# Designing a minibinder against SsgA

The target was SsgA, a sporulation and cell division protein from the Streptomycetaceae.

Target sequence: MPLENPNCPARDRSGGSDIRALRLRLDRVDRLSNRFPLGATFRYAKADPLVVLMELQPPDGGRITWAVSRDLLFDGMEDASGMGDIRVWPSVAMGRRVVCMRLEAYGQSCLLEIDRDRLEKWLLETFDLVHPGTEFCQVDWQDSTAALFEGKRSQP

The starting design was a minibinder of 65 residues: MTEEDIKELHRKIGDPMTLEDFIKEYEELEKENPNLSEYQVFMKFAIEERMKKNGLDTKDFPIVV

A model of the two together, with the target as the first chain:
């Protein structure tokens, strides 16, 4: 059972204060293969070890946030991964190693090209924070996730 | 069994929802995601419930597992 893994390391009491961020520019690719740069911030918090938040900032100043399974994202560095609403796979674009991400949810559809070496290195750094396979037992299920989702709370 | 895992998650979260309604929500998510493994459905459910406890709308944060 994920919640009762006897090989799980003891839960760290740092709770949510350990956050890693990667800020980079990436390209949205349209159906005609035109590339449109946009800003992106990837965030990972020890208190929410199952997901990576990917916040996209298009040039018009909007913000779009996706919660992506860390496992799915890492698997996509070497082989096609995902099903349904997200697919992740490695590629080469303009002579550079990239990872491609296709997102289709809530009437939104986009294709992104992301620097693979930078994203993969950052994902490996998150593994030092929470080892793969230990995510469920690291969660304090009664604690707030405010650190990762700060500023994202719904108003009543 | 999967029901035991869901019961333990409900207890750990401290959700004010009854266990019966909590299980119904899990079952609906399972039906909505027929191509996910039991583990993937449980992972998605656990993330969604944690977000809801923290006042976050899962419609505004697509969760992909």
């Amino acid at each position: 059972m994920p919640l009762e893994n006897p090989n799980c390391p003891a839960r760290d009491r740092s709770g949510g204060s350990d956050i890693r961020a990667l800020r980079l520019r990436l390209d949205r690719v349209d159906r005609l293969s035109n590339r449109f740069p946009l800003g992106a911030t990837f965030r990972y918090a020890k208190a929410d070890p199952l997901v990576v938040l990917m916040e996209l900032q298009p040039p018009d100043g909007g913000r779009i946030t996706w919660a992506v399974s860390r496992d799915l994202l890492f698997d996509g560095m070497e082989d096609a991964s995902g099903m349904g609403d997200i697919r992740v796979w490695p590629s080469v674009a303009m002579g550079r190693r990239v990872v491609c991400m296709r997102l289709e949810a809530y009437g939104q559809s986009c294709l992104l090209e992301i620097d693979r070496d930078r994203l993969e290195k950052w994902l490996l750094e998150t593994f030092d924070l929470v080892h793969p396979g230990t995510e469920f037992c690291q969660v304090d299920w009664q604690d707030s996730t405010a650190a990762l989702f700060e500023g994202k709370r719904s108003q009543p | 069994m999967t029901e035991e895992d869901i019961k333990e998650l409900h207890r750990k979260i401290g959700d004010p929802m009854t266990l019966e309604d909590f299980i119904k929500e899990y079952e609906e998510l399972e039906k909505e995601n027929p191509n996910l493994s039991e583990y993937q459905v449980f992972m998605k459910f656990a993330i969604e419930e944690r977000m809801k406890k923290n006042g976050l709308d899962t419609k505004d944060f697509p969760i992909v597992v």

The site on SsgA included a strand running through Thr65, Trp66, Ala67 and Ser69, along with loop residues such as Leu3, Asp48, Phe136 and Trp141. The binder faced the loops with its first and third helices and laid its C-terminal tail along the strand. All structures and binding effects came from computer models, and none was measured. Each mutant was compared with the template, the best design up to that point.

## E8R + Q40R + K59R

The predicted effect of E8R + Q40R + K59R on binding was detrimental. In the template, binder Glu8 lay against target Leu3 and near the like-charged Glu4, Gln40 grazed target Met83, and tail residue Lys59 touched target Tyr106. Arginine at position 8 might have relieved the repulsion, but the mutant could not be placed reliably, leaving the loss unexplained.

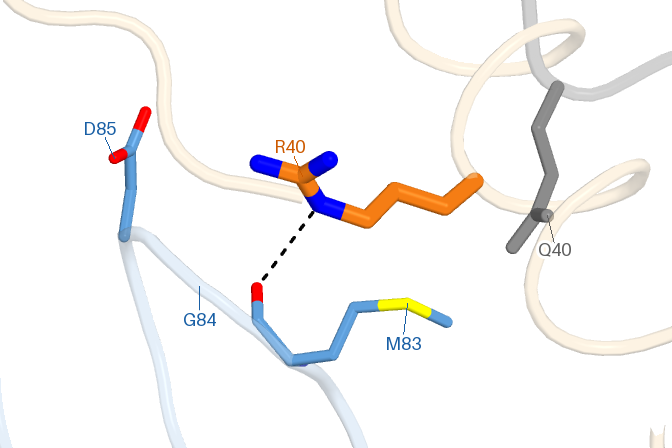
Q40R is shown near target Met83, Gly84 and Asp85, with the old side chain gray, the new one orange and target residues blue. These views use one predicted model apiece and draw its polar contacts as dashes; the text counts only contacts that most of the models share.

## V64A

With V64A in place, the binder plausibly bound better, according to the model. In the tail, Val64 had touched target Val68, Asp85 and Ile86. Ala64 touched Trp66 and Ile86 and kept the backbone hydrogen bonds to Ala67 and Ser69. The smaller side chain may have let the tail settle more comfortably against the strand, although it lost contact with target Tyr106. V64A entered the template.

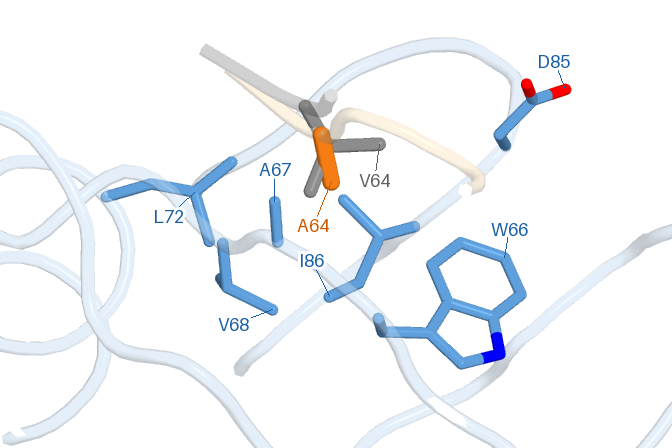
V64A is shown with target Trp66, Ala67, Val68 and Ile86.

## Y39M + Q40R

With Y39M + Q40R, the binder was predicted to grip the target far worse. On helix 3, Tyr39 had hydrogen-bonded to target Asp71, while Gln40 had no stable partner. Methionine lacks the hydroxyl for that bond, a possible cause. However, no dependable complex emerged, and Q40R had also been in the earlier unsuccessful mutant, so either change could have been responsible.

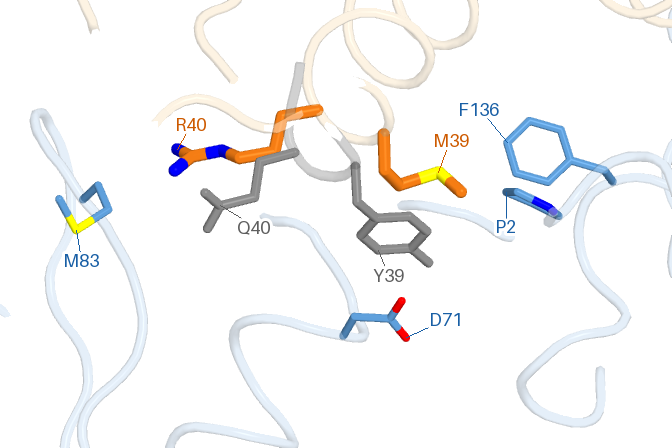
Y39M + Q40R is laid onto the template's pose, near target Asp71, Met83 and Phe136.

## R50K

R50K was predicted to favor complex formation. Arg50, on helix 3, had formed a salt bridge with target Asp48 and hydrogen bonds to the backbone of Ala47, Asp140 and Asp143. Lys50 kept the Ala47 and Asp143 bonds and the contact with Trp141, but lost the salt bridge in this model. Meanwhile, binder Lys12 moved from target Trp141 to Phe136. A compact amine may have suited this cluster of backbone carbonyls better than a broad guanidinium group. R50K was carried forward.

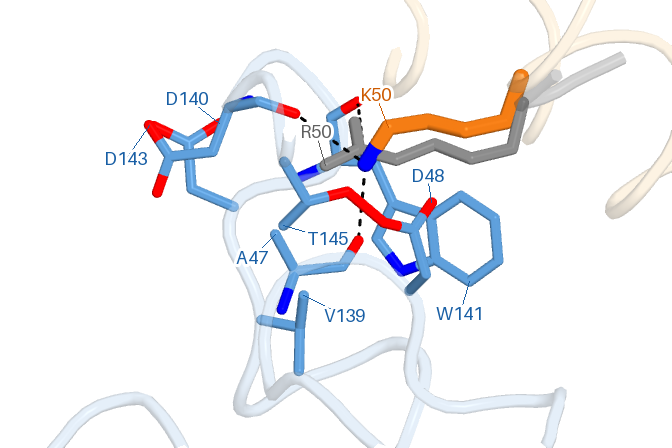
R50K is shown among target Ala47, Asp48, Asp140, Trp141 and Asp143.

## A46F + G55L + A64G

Relative to the template, A46F + G55L + A64G greatly lowered predicted affinity. Binder Ala46 had nestled against target Phe136 and Trp141, Gly55 had no lasting contact, and Ala64 lay along the strand. The mutant's position was too uncertain to interpret. Crowding by Phe46, loss of a glycine-friendly turn at 55 and a floppier tail at 64 were all possible causes.

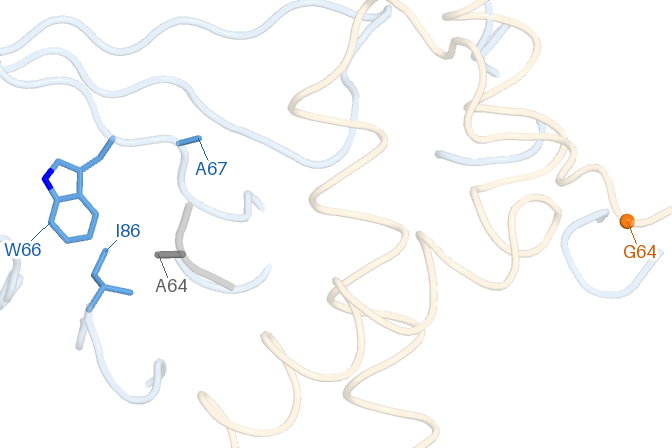
A64G is laid onto the template's pose beside target Trp66, Ala67 and Ile86.

## F42L

Against the template, the F42L mutant was predicted to be about an equally good binder. Phe42, on helix 3, had reached target Leu3 and Phe136, whereas Leu42 reached only Phe136. Binder Tyr39 gained contact with Phe136, and Lys12 traded it for a bond to the Leu3 backbone. An aromatic ring therefore seemed dispensable here, but with no gain, the template kept Phe42.

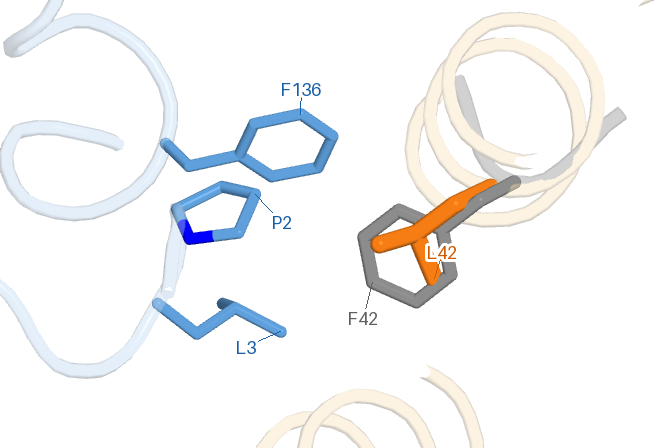
F42L is shown with target Pro2, Leu3 and Phe136.

## L9V

The computed effect of L9V on binding was unfavorable. Leu9, on helix 1, had rested on target Phe136, while Val9 touched Trp141 instead, and binder Lys12 also left Phe136. Because Lys12 had done so harmlessly in F42L, valine itself was the likelier problem. It has a shorter reach than leucine and is less suited to a helix.

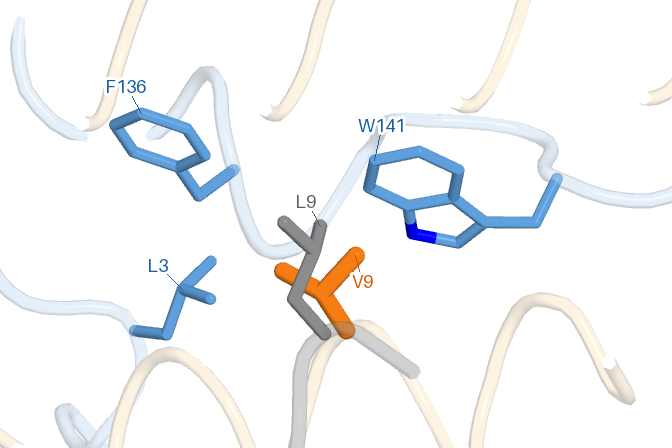
L9V is shown with target Leu3, Phe136 and Trp141.

## D5E + M43I + P62N

With D5E + M43I + P62N in place, the model suggested that the binder bound better. On helix 1, Glu5 only skimmed the target's N-terminus, where Asp5 had touched Leu3. On helix 3, Ile43 kept methionine's contact with target Leu50 and added Phe136.

In the tail, Asn62 retained proline's contacts with target Trp66 and Ala67 and added hydrogen bonds to the Thr65 backbone. Unlike proline, asparagine has a backbone NH to donate, which may have extended the strand pairing. Binder Asp60 and Phe61 also gained contact with target Arg153. No change could be credited alone, and all three joined the template.

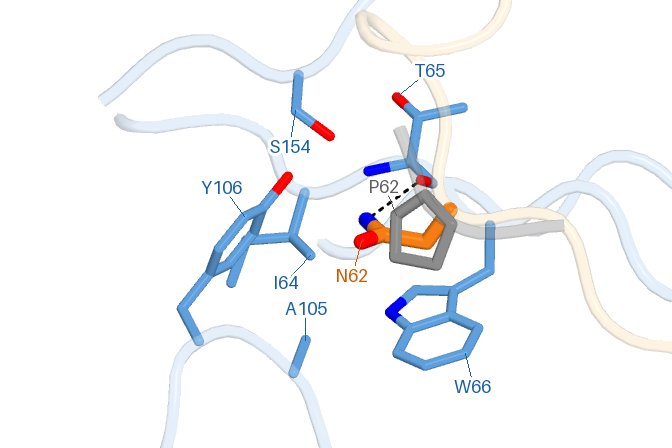
P62N is shown with target Ile64, Thr65 and Trp66.

## A46I + K50R

With A46I + K50R, the binder's modelled grip was far worse. Ile46 added target Leu50 to alanine's partners, Phe136 and Trp141, while binder Ile47 lost Leu50. In this template Lys50 had a salt bridge to target Asp48. Arg50 kept it but exchanged backbone bonds to Trp141 and Asp143 for one to Asp140. Returning to arginine undid an earlier gain, though this mutant could not separate the two effects.

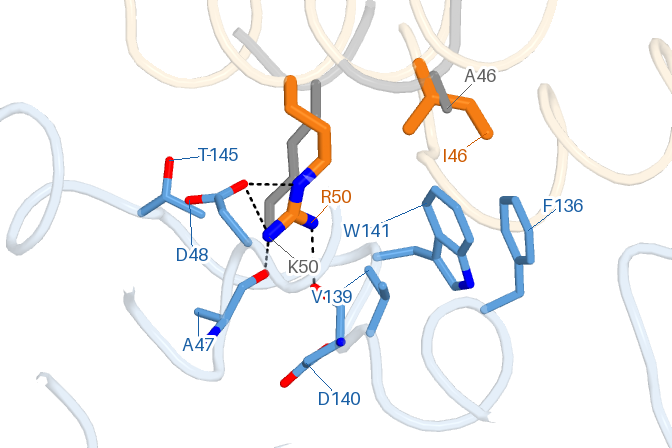
A46I + K50R is shown with target Asp48, Phe136, Asp140 and Trp141.

## A46I

A46I alone was predicted to strongly disfavor complex formation. Ile46 again touched target Leu50 as well as Phe136 and Trp141. However, binder Lys50 lost its bonds to the Trp141 and Asp143 backbone, gaining one to Asp140, and Lys12 lost its bond to Phe136. The branched side chain probably overfilled a tight space and shifted its neighbors. An added hydrophobic contact did not ensure a better fit.

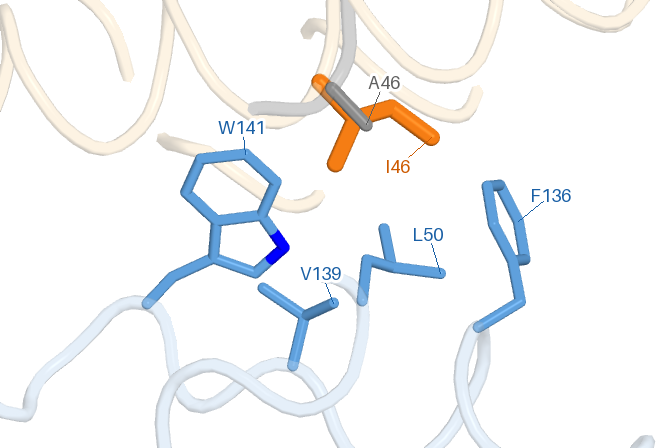
A46I is shown with target Leu50, Phe136, Val139 and Trp141.

## N35Q + F61Y + A64P

With the template as the baseline, N35Q + F61Y + A64P sharply lowered computed affinity. Binder Asn35, in a loop, had only brushed target Met83, whereas Phe61 sat among target Thr65, Phe149, Lys152 and Arg153. The model found no convincing arrangement for the mutant. Proline cannot donate a backbone hydrogen bond, so it may have broken Ala64's pairing with the strand, but the other changes could not be excluded.

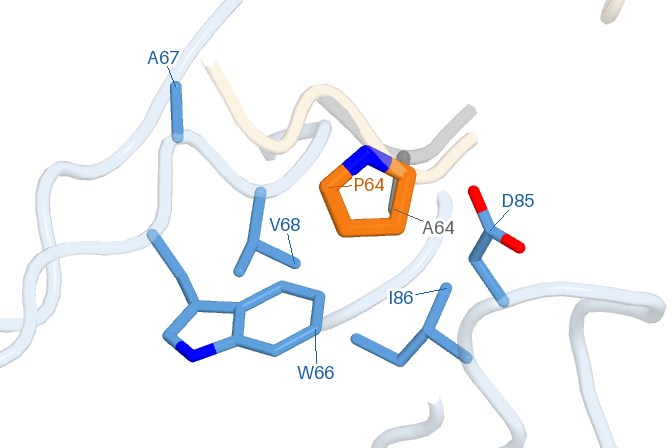
A64P is shown with target Trp66, Ala67, Val68 and Ile86.

## G14E + L56I + N62K

Versus the template, G14E + L56I + N62K gave a far weaker predicted binder. In the binder's loops, Glu14 hydrogen-bonded to target Gln142, which glycine had scarcely reached, and Ile56 kept leucine's contact with Phe149. Lys62 gained a salt bridge to target Asp85 but lost asparagine's bonds to Thr65. That loss, or strain from replacing a loop glycine, may have mattered, but the contacts did not clearly explain so large a drop.

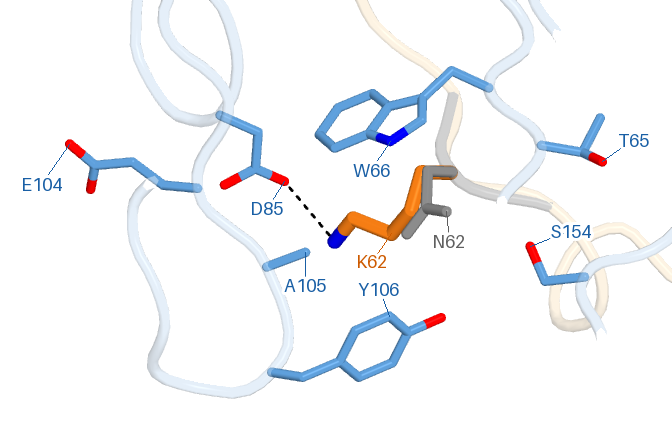
N62K is shown with target Thr65, Trp66, Asp85 and Ala105.

## I43V + D60S + F61H

The predicted effect of I43V + D60S + F61H was severely detrimental. Val43 made only glancing contacts where isoleucine had met target Leu50 and Phe136. Ser60 lost aspartate's salt bridge to target Arg153 and its backbone bond to Ser154. Of phenylalanine's partners, the smaller, more polar His61 kept only Phe149. Helix and tail both appeared to loosen, so the cost may have been shared.

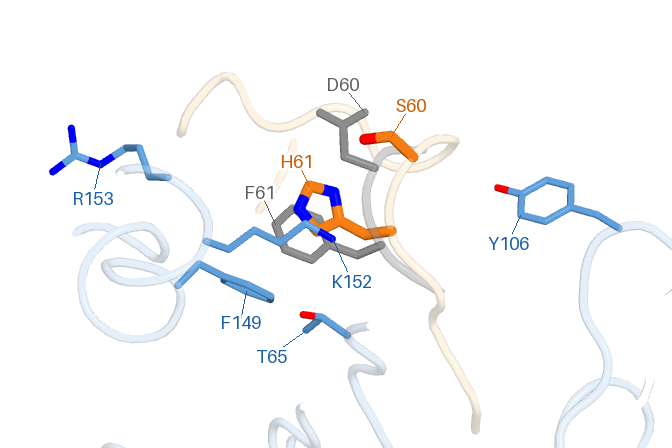
D60S + F61H is shown with target Thr65, Phe149, Lys152 and Arg153.

## A46D + K50R + K53M

With A46D + K50R + K53M in place, the binder was expected to bind far worse. On helix 3, Ala46 had faced the target's aromatic rings, Lys50 had bonded to Asp48 and nearby backbone, and Lys53 had just reached Gln142. No trustworthy pose was obtained. Burying a charge against Phe136 and Trp141 was a plausible cause, perhaps compounded by the return to Arg50.

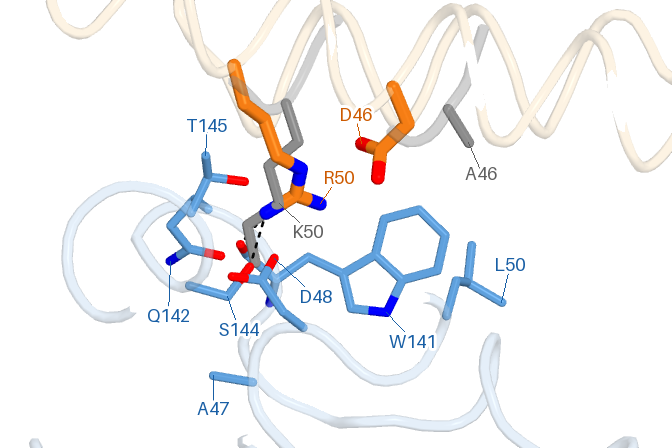
A46D + K50R is shown with target Ala47, Asp48, Leu50 and Trp141.

## Y39R + A46I

With Y39R + A46I, the binder gripped the target worse in the prediction. Arg39 replaced tyrosine's hydrogen bond to target Asp71 with a salt bridge and lost contact with Met1. Ile46 again reached target Leu50, while binder Ile47 lost that contact and Lys50 lost its bond to Trp141. The penalty was milder than for A46I alone, hinting that Arg39 compensated in part, but Y39R was never tested by itself.

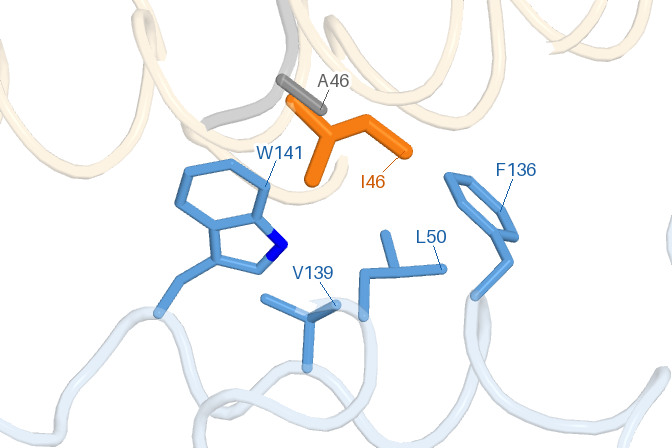
A46I is shown beside target Leu50, Phe136 and Trp141.

## E8Q + K53V

E8Q + K53V likely favored complex formation, as computed. Binder Glu8 had sat close to target Glu4. Neutral Gln8 removed that repulsion, lay against Leu3 and Glu4, and hydrogen-bonded to their backbone. Val53 made no persistent contact, where lysine had been marginal, and neighboring Asn54 gained a bond to the target's Thr145 backbone. The contacts pointed toward Gln8, although neither change was isolated. Both were kept.

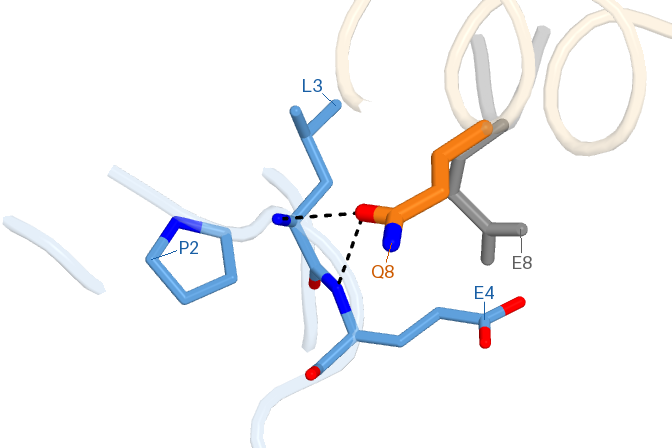
E8Q is shown with target Pro2, Leu3 and Glu4.

## The final design

The best design combined D5E, E8Q, M43I, R50K, K53V, P62N and V64A. It was predicted to bind far better than the starting design, and its interface was modelled with confidence.

Final sequence: MTEEEIKQLHRKIGDPMTLEDFIKEYEELEKENPNLSEYQVFIKFAIEEKMKVNGLDTKDFNIAV

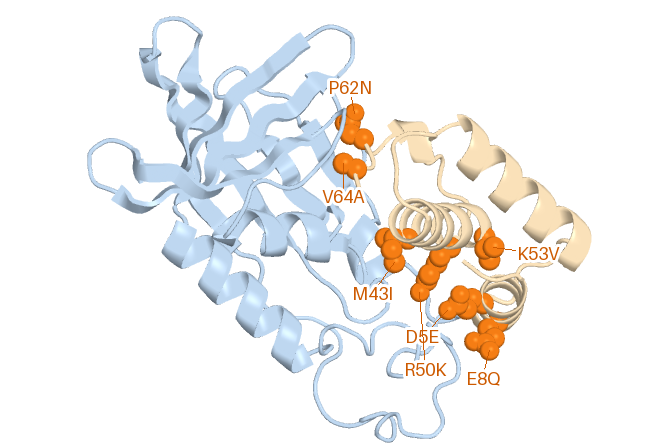
The final complex is shown with the target pale blue, the binder pale orange and side chains that differ from the start as orange spheres.

## What SsgA wants from a binder

The predictions favored a close hydrophobic fit around target Leu50, Phe136 and Trp141. That meant leucine over valine at binder position 9, phenylalanine or leucine at 42, and a small alanine at 46. Isoleucines at 43 and 47 completed this surface. At position 50, lysine was preferred to arginine beside target Asp48 and the surrounding backbone carbonyls.

In the tail, the predictions favored backbone pairing with the target strand from Thr65 to Ser69, with alanine over valine at 64. Weaker evidence, from combined changes, supported Asn62, Phe61 against target Phe149, Asp60 near Arg153, a hydrogen-bond donor at 39 for Asp71, and neutral Gln8 beside Glu4.

The clearest thing to avoid was extra bulk at position 46. Charge there, and glycine or proline at 64, appeared only in combinations predicted to bind far worse and remained suspect. Throughout, a new salt bridge or hydrophobic contact was no guarantee of better predicted binding.